Mutating an antibody Fv against a Roseobacteraceae carrier domain-containing protein

The target was a carrier domain-containing protein from Roseobacteraceae: MNETQVYTKLYDVFDEFFGLEQSEVVPELTADQVDGWDSLNHIRLMLKIQSEFGVKFSSGQISSLQNVGELANILVAKT

The starting Fv, with heavy (H:) and light (L:) chains each numbered sequentially: VH: QVQLQESGAEVMKPGASVKISCKATGYSVSDRAMEWMKQRPGGGLEYIGEIRLRRGSIYYNEKFKGKATFTADTSSNTAYMQLSSLTSEDSAVYYCARWEKQEQYWGQGTTLTVSS VL: DIELTQSPATLSVTPGDSVSLSCRASQSVFIHFHWYQQKSHEPPRLLIKYADTRASGIPSRFSGSGSGTDFTLSINSVETEDFGMYFCGQNYGGSVTFGGGTKLEIK

Predicted complex (target, then binder):
Amino acid sequence: MNETQVYTKLYDVFDEFFGLEQSEVVPELTADQVDGWDSLNHIRLMLKIQSEFGVKFSSGQISSLQNVGELANILVAKT
Amino acid sequence: QVQLQESGAEVMKPGASVKISCKATGYSVSDRAMEWMKQRPGGGLEYIGEIRLRRGSIYYNEKFKGKATFTADTSSNTAYMQLSSLTSEDSAVYYCARWEKQEQYWGQGTTLTVSS
Amino acid sequence: DIELTQSPATLSVTPGDSVSLSCRASQSVFIHFHWYQQKSHEPPRLLIKYADTRASGIPSRFSGSGSGTDFTLSINSVETEDFGMYFCGQNYGGSVTFGGGTKLEIK
């Protein structure tokens, strides 16, 4: 998948989990900026993304993720 | 299909207030943000702000704080914008709009004329 | 605020000509950038979404390109129905601004 296709799918996931509008889902977006994006929901989010994109993340990728841009780069590489 | 129907044109005196409605069909007014825009004659578009019922939040562009007030009524599926203390600078076409599934839908526009 | 600067202000062309419209952002808006067409007495119509993707029902003669700060709308073989105003807009991070517009008119 290309970058635009990845972000388009991420818009639906971030809406479902956090109620974000598409305009808010940008590469610099971090968990600190999103109400409800705590440790538990981070794991649930990553599992949902694995299912939606048909990918697997390493535990290191899950724990070290800095922002949505890093997530999107991993998804482009794995799809 | 999303459709946004705005209220009819208004002619108002300076100092009055006006309430513009935007009725949504096809989708709930509570599911997505409802955006409001202003377009003056011969001018570009200005973003006034948005109401997000699902998040319980309202954003106003600083230029329109104290001028515009957003409300919504889920039972009638209608968003509202009230403009207060009208001046000739408020004469414009006002649009409601919303993003749905990566498409943006616009109301037909409400023309407001403020004249003494 | 993220300023969008459109150029040129006016394009005068004959039907069948191909044209490009430019929009520059004062800082990066990534792909949260859109093109709109507006004809007289009508609301804006979404033309190109996310920099390069045609909105539903938009003819293939319209295309968009760019990312970050420099964006281009291209119209291959302008048709008489294409004359009107064109605006760029951005909604990066919940910030919303529009360009001043480009008027496409018959020569």

All structures and binding effects described here were computed, and none was tested in an experiment.

1. H:Arg54Lys left predicted binding about the same. In CDR-H2 of the starting parent sequence, the arginine formed a salt bridge with target Asp15. Lysine kept the positive charge but found no lasting partner, which suggested that this bridge was dispensable, perhaps because H:Arg32 also paired with Asp15. The mutation was not kept.

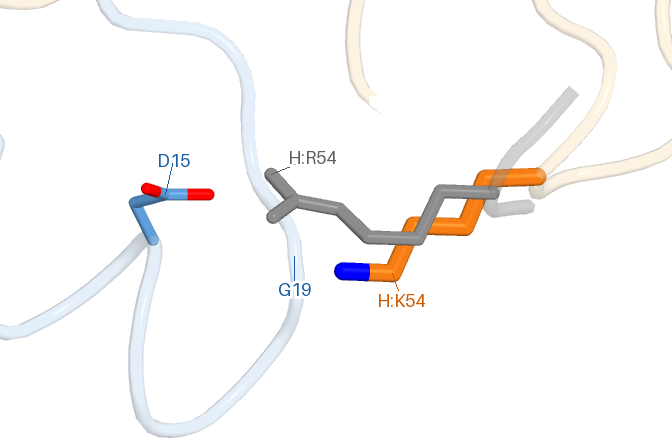
H:Arg54Lys near target Asp15 and Gly19, with the old side chain in gray, the new one in orange and target residues in blue. These views use one predicted model apiece and draw its polar contacts as dashes; the text follows the consensus of the predictions, so the two can differ.

2. L:Phe30Ser made no clear difference to expected affinity. The CDR-L1 phenylalanine lay against target Glu3, Tyr7 and Pro27, whereas the small serine reached only Pro27. Elsewhere, L:Tyr92 gained contact with Pro27 and H:Arg52 stopped packing against target Glu21. The ring apparently contributed little overall, and the parent sequence stayed as it was.

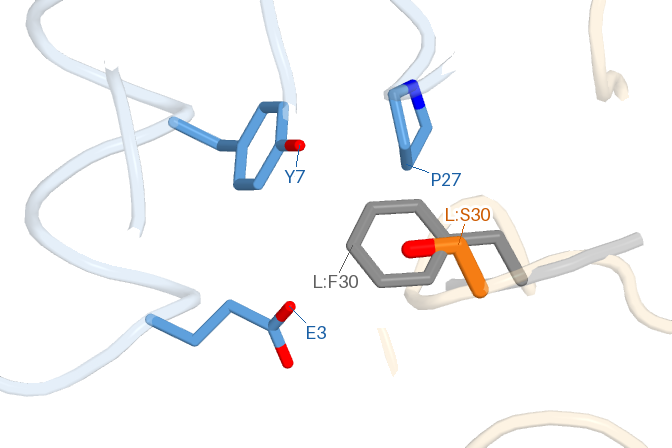
L:Phe30Ser with target Glu3, Tyr7 and Pro27.

3. L:Gly94Phe was predicted to weaken binding and was dropped. The CDR-L3 glycine only grazed target Ser23, and the phenylalanine only grazed Glu24, although neighboring L:Gly93 gained a backbone hydrogen bond to Ser23. These contacts did not explain the loss. Glycine allows backbone shapes that other residues resist, and the loop may have needed that freedom.

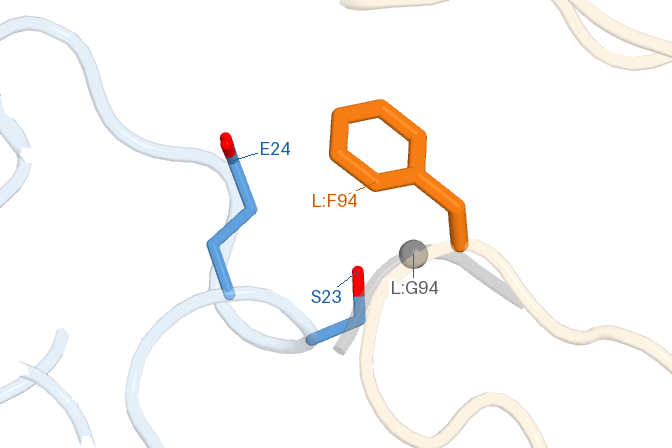
L:Gly94Phe beside target Ser23 and Glu24.

4. L:Phe30Tyr + L:Tyr92Phe gave a poorer predicted binder, so neither mutation was kept. Tyrosine at L:30 touched target Pro27 but no longer Glu3 or Tyr7. Phenylalanine at L:92 still rested on target Val26 but lacked the hydroxyl that had hydrogen-bonded to Glu28. Either loss could have mattered, and a new hydrogen bond from H:Gln102 to the backbone of target Thr8 evidently did not compensate.

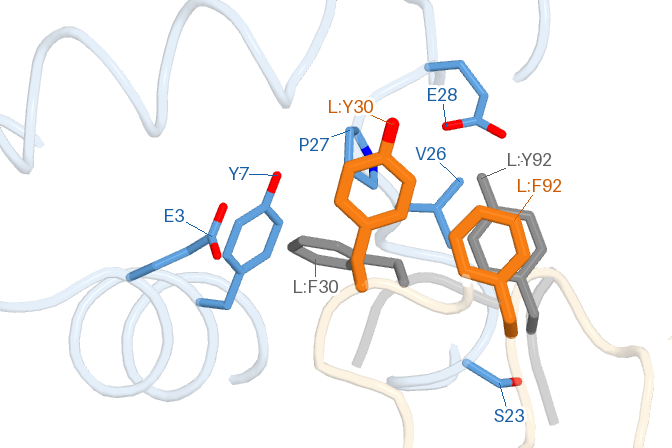
L:Phe30Tyr + L:Tyr92Phe among target Glu3, Tyr7, Val26, Pro27 and Glu28.

5. With H:Arg55Lys, predicted binding was essentially unchanged. The arginine's salt bridge to target Glu24 gave way to glancing contacts with Phe18, Gly19, Leu20 and Glu24. Because H:Arg52 also paired with Glu24, this may have been another acid with a partner to spare. The parent sequence kept its arginine.

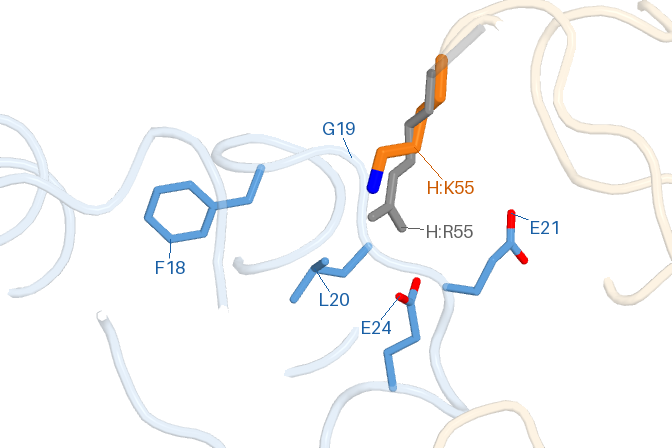
H:Arg55Lys near target Phe18, Gly19, Leu20, Glu21 and Glu24.

6. L:Ile31Thr + L:Gly94Leu was strongly disfavored by the calculation and was discarded. In the parent sequence, L:Ile31 packed against target Thr4 and L:Gly94 lightly brushed Ser23. The mutant could not be placed reliably on the target, so its contacts were unknown. Trimming a hydrophobic side chain and again replacing the loop glycine were both plausible causes.

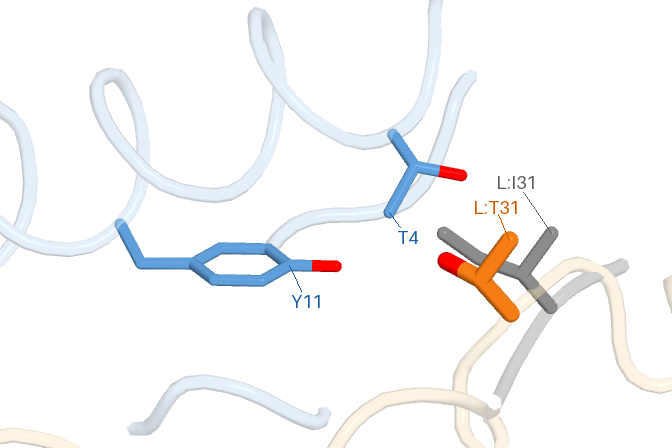
L:Ile31Thr with target Thr4 and Tyr11.

7. H:Arg32Phe + H:Arg54Ile was expected to reduce affinity and was not adopted. Both arginines had formed salt bridges with target Asp15, and neither hydrophobic replacement held a contact. The backbone hydrogen bond from H:Ala33 to target Glu21 and the bridge from H:Arg52 to Glu24 also disappeared, while H:Glu50 came close to the like-charged Glu21. Removing two positive charges probably left the heavy chain poorly matched to this acidic surface.

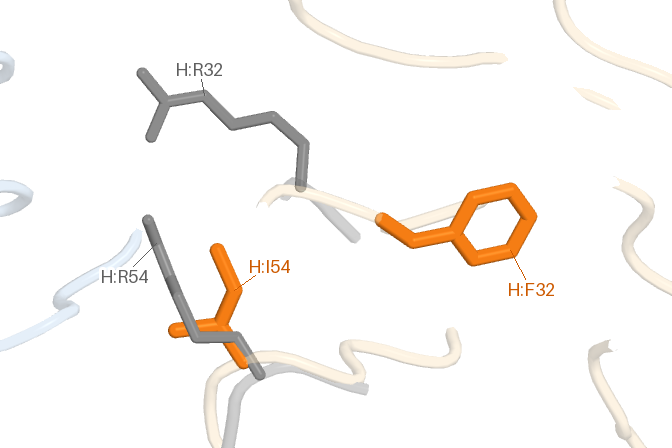
H:Arg32Phe + H:Arg54Ile, with the old binder overlaid on the new pose and no target residue near enough to draw.

8. H:Arg32Asn + L:Phe30Ser was expected to be a weaker binder, and the parent sequence stood. The neutral asparagine gave up the salt bridge to target Asp15 and only skimmed Glu21, while the serine again touched just Pro27. Since the serine alone had made little difference in design 2, the loss of H:Arg32 was the likelier cause, by itself or in combination.

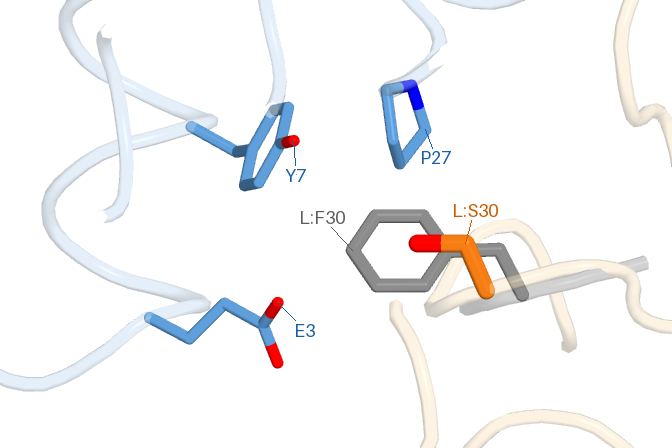
The L:Phe30Ser mutation of this pair, with target Glu3, Tyr7 and Pro27.

9. The calculation disfavored H:Arg55Asn + L:Phe30Gly, which was set aside. Neither new residue stayed in touch with the target, so the bridge from H:55 to Glu24 vanished along with the packing of L:30 against Glu3, Tyr7 and Pro27. H:Arg32 gained a bridge to target Glu21 and L:Tyr92 reached Pro27, but these gains seemed too small to offset the losses.

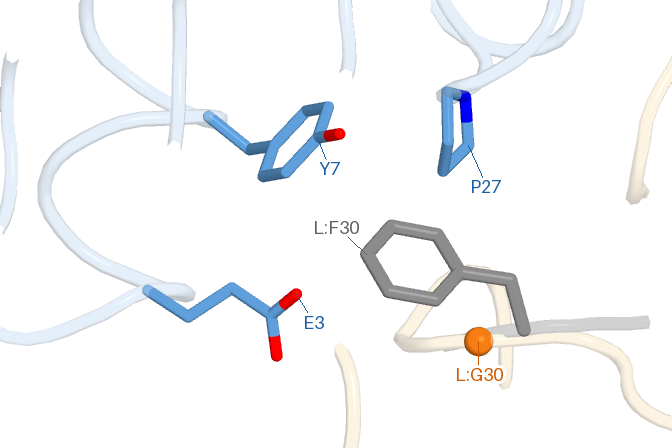
L:Phe30Gly facing target Glu3, Tyr7 and Pro27.

10. H:Arg52Asn + L:His32Leu was predicted to strengthen binding and became the parent sequence. At H:52, packing against target Glu21 and a salt bridge to Glu24 were exchanged for a hydrogen bond to Glu21. The histidine at L:32 had hydrogen-bonded to target Tyr11 and the backbones of Gln22 and Val25, and had touched Ser23 and Val26. Leucine kept only the Ser23 contact. Meanwhile, H:Arg54 settled against target Gly19 and H:Gln102 hydrogen-bonded to the Thr8 backbone. With so much given up, the contacts did not readily explain the gain, and neither mutation was tested alone.

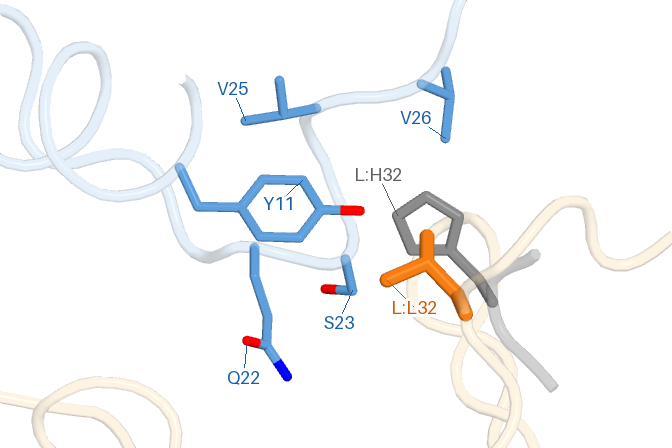
L:His32Leu among target Tyr11, Gln22, Ser23, Val25 and Val26.

11. H:Ala33His + L:Gly94Tyr was a poorer predicted binder than the new parent sequence and was dropped. The alanine had hydrogen-bonded to target Glu21 through its backbone, while the histidine bonded to and packed against Glu21 with its side chain. The tyrosine merely brushed target Glu24 in place of Ser23. L:Leu32 gained contact with target Gln22, but L:Asn91 lost Ser23. The result fitted a preference for glycine at L:94, though the histidine may have shared the blame.

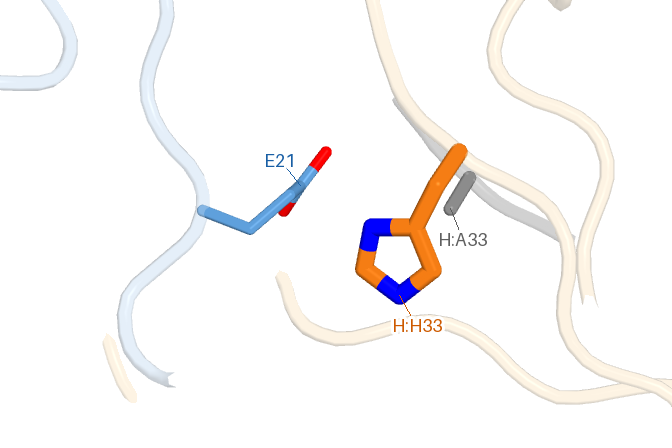
H:Ala33His next to target Glu21.

12. L:Phe30Ser, made in the current parent sequence, was expected to enhance affinity and was carried forward. As before, serine kept target Pro27 and released Glu3 and Tyr7. This time, however, L:Ile31 gained packing against target Glu3 and Tyr11, and H:Arg54 formed a salt bridge with Glu21. The contrast with design 2 showed that the benefit depended on the background. With the mutations of design 10 present, removing the ring may have let the neighboring isoleucine sit closer.

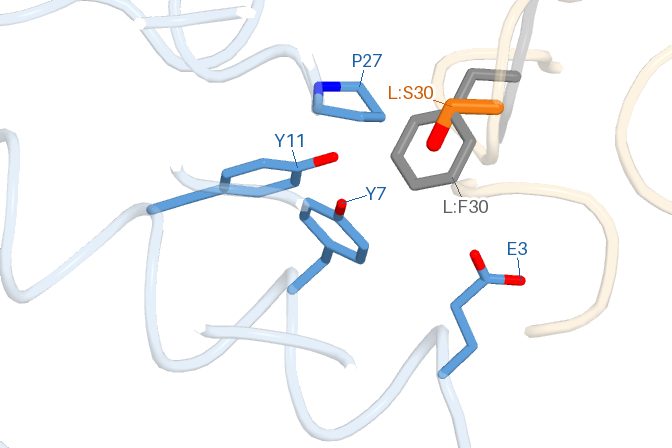
L:Phe30Ser with target Glu3, Tyr7, Tyr11 and Pro27.

13. H:Ala33Thr + L:Thr53Ser was predicted to weaken binding and was not retained. At H:33, a side-chain hydrogen bond to target Glu21 again replaced the backbone one, and H:Arg54 lost both its Gly19 packing and its Glu21 bridge. Either residue at L:53 scarcely reached target Thr4, though L:Tyr50 gained a backbone hydrogen bond to it. Extra bulk at H:33 may have disturbed the fit around Glu21, but the two mutations were not separated.

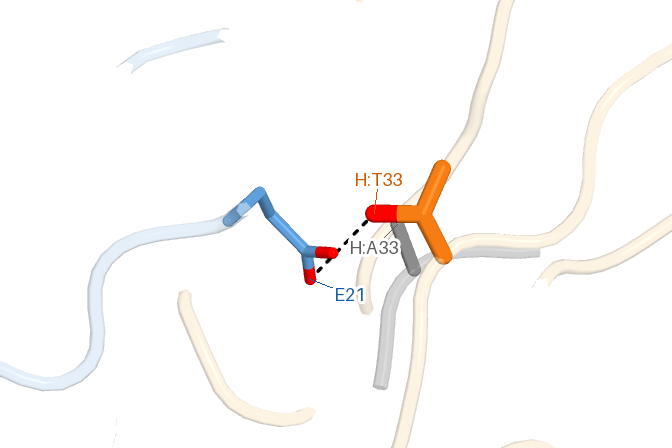
H:Ala33Thr beside target Glu21.

14. H:Gly56Asn + H:Gln102His was favored by the calculation, and both mutations entered the parent sequence. The CDR-H3 glutamine had hydrogen-bonded to target Asp12 and the Thr8 backbone. Histidine kept a bond to Asp12 and laid its ring against Thr8, Tyr11 and Asp12 on the target helix. H:Arg32 added a bridge to target Glu21 and a hydrogen bond to Gln22, and H:Ala33 packed against Glu21, while L:Tyr50 lost its Thr8 contact and its hydrogen bond to Gln22. H:56 held no target contact before or after, so the histidine offered the simpler explanation, although an effect of the asparagine on loop shape remained possible.

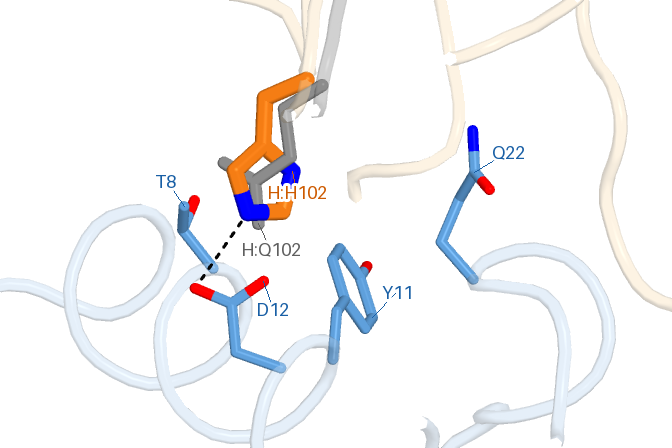
H:Gln102His with target Thr8, Tyr11, Asp12 and Gln22.

15. L:Leu32Ala + L:Tyr50Asn was expected to be a much weaker binder and was rejected. The leucine and tyrosine had both packed against target Tyr11 and Gln22, with the leucine also covering Ser23. Alanine held none of these, and asparagine made only a backbone hydrogen bond to target Thr4. H:Arg32 also lost its links to Glu21 and Gln22. Shrinking both side chains probably uncovered a central patch of the interface.

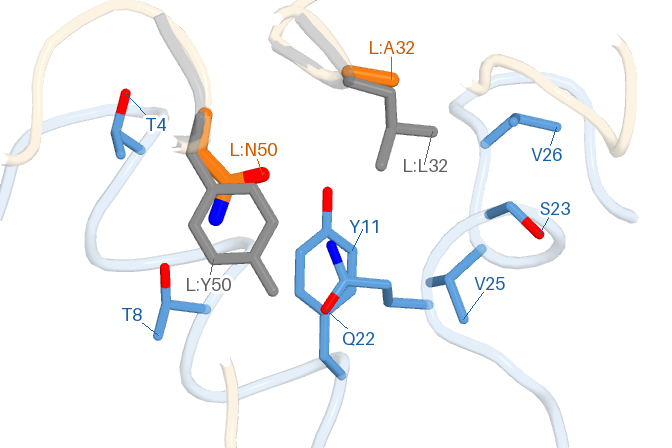
L:Leu32Ala + L:Tyr50Asn near target Thr4, Thr8, Tyr11, Gln22 and Ser23.

Design 14 was the best overall and a far better predicted binder than the start. It carried H:Arg52Asn + H:Gly56Asn + H:Gln102His + L:Phe30Ser + L:His32Leu, and its interface was modeled with confidence.

Its sequence was: VH: QVQLQESGAEVMKPGASVKISCKATGYSVSDRAMEWMKQRPGGGLEYIGEINLRRNSIYYNEKFKGKATFTADTSSNTAYMQLSSLTSEDSAVYYCARWEKHEQYWGQGTTLTVSS VL: DIELTQSPATLSVTPGDSVSLSCRASQSVSILFHWYQQKSHEPPRLLIKYADTRASGIPSRFSGSGSGTDFTLSINSVETEDFGMYFCGQNYGGSVTFGGGTKLEIK

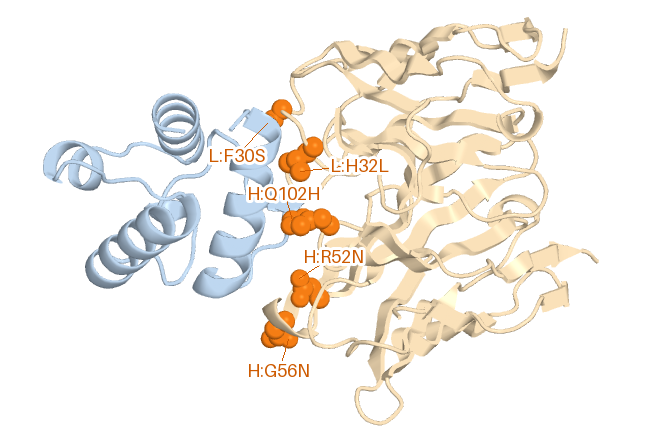
The whole final complex, with the target in pale blue, the binder in pale orange and side chains that differ from the start as orange spheres.

Against this target, the predictions favored positive heavy-chain residues facing the acidic Asp15, Glu21 and Glu24. Arginines at H:32, H:54 and H:55 filled that role, while a small alanine at H:33 and an asparagine at H:52 hydrogen-bonded to Glu21. Around target Tyr11 and Gln22, they favored hydrophobic or ring-shaped side chains large enough to pack: L:Ile31, L:Leu32, L:Tyr50, H:Trp99 and H:His102. Along target Ser23 to Glu28, the preferred design used the backbone of L:Gly93, the ring and hydroxyl of L:Tyr92, and a serine at L:30 that helped only once H:Asn52 and L:Leu32 were present.

The calculations argued against bulky replacements for L:Gly94. On the less certain evidence of paired mutations, they also argued against neutralizing those three arginines, enlarging H:Ala33, removing the L:Tyr92 hydroxyl and, especially, shrinking L:Leu32 and L:Tyr50 together.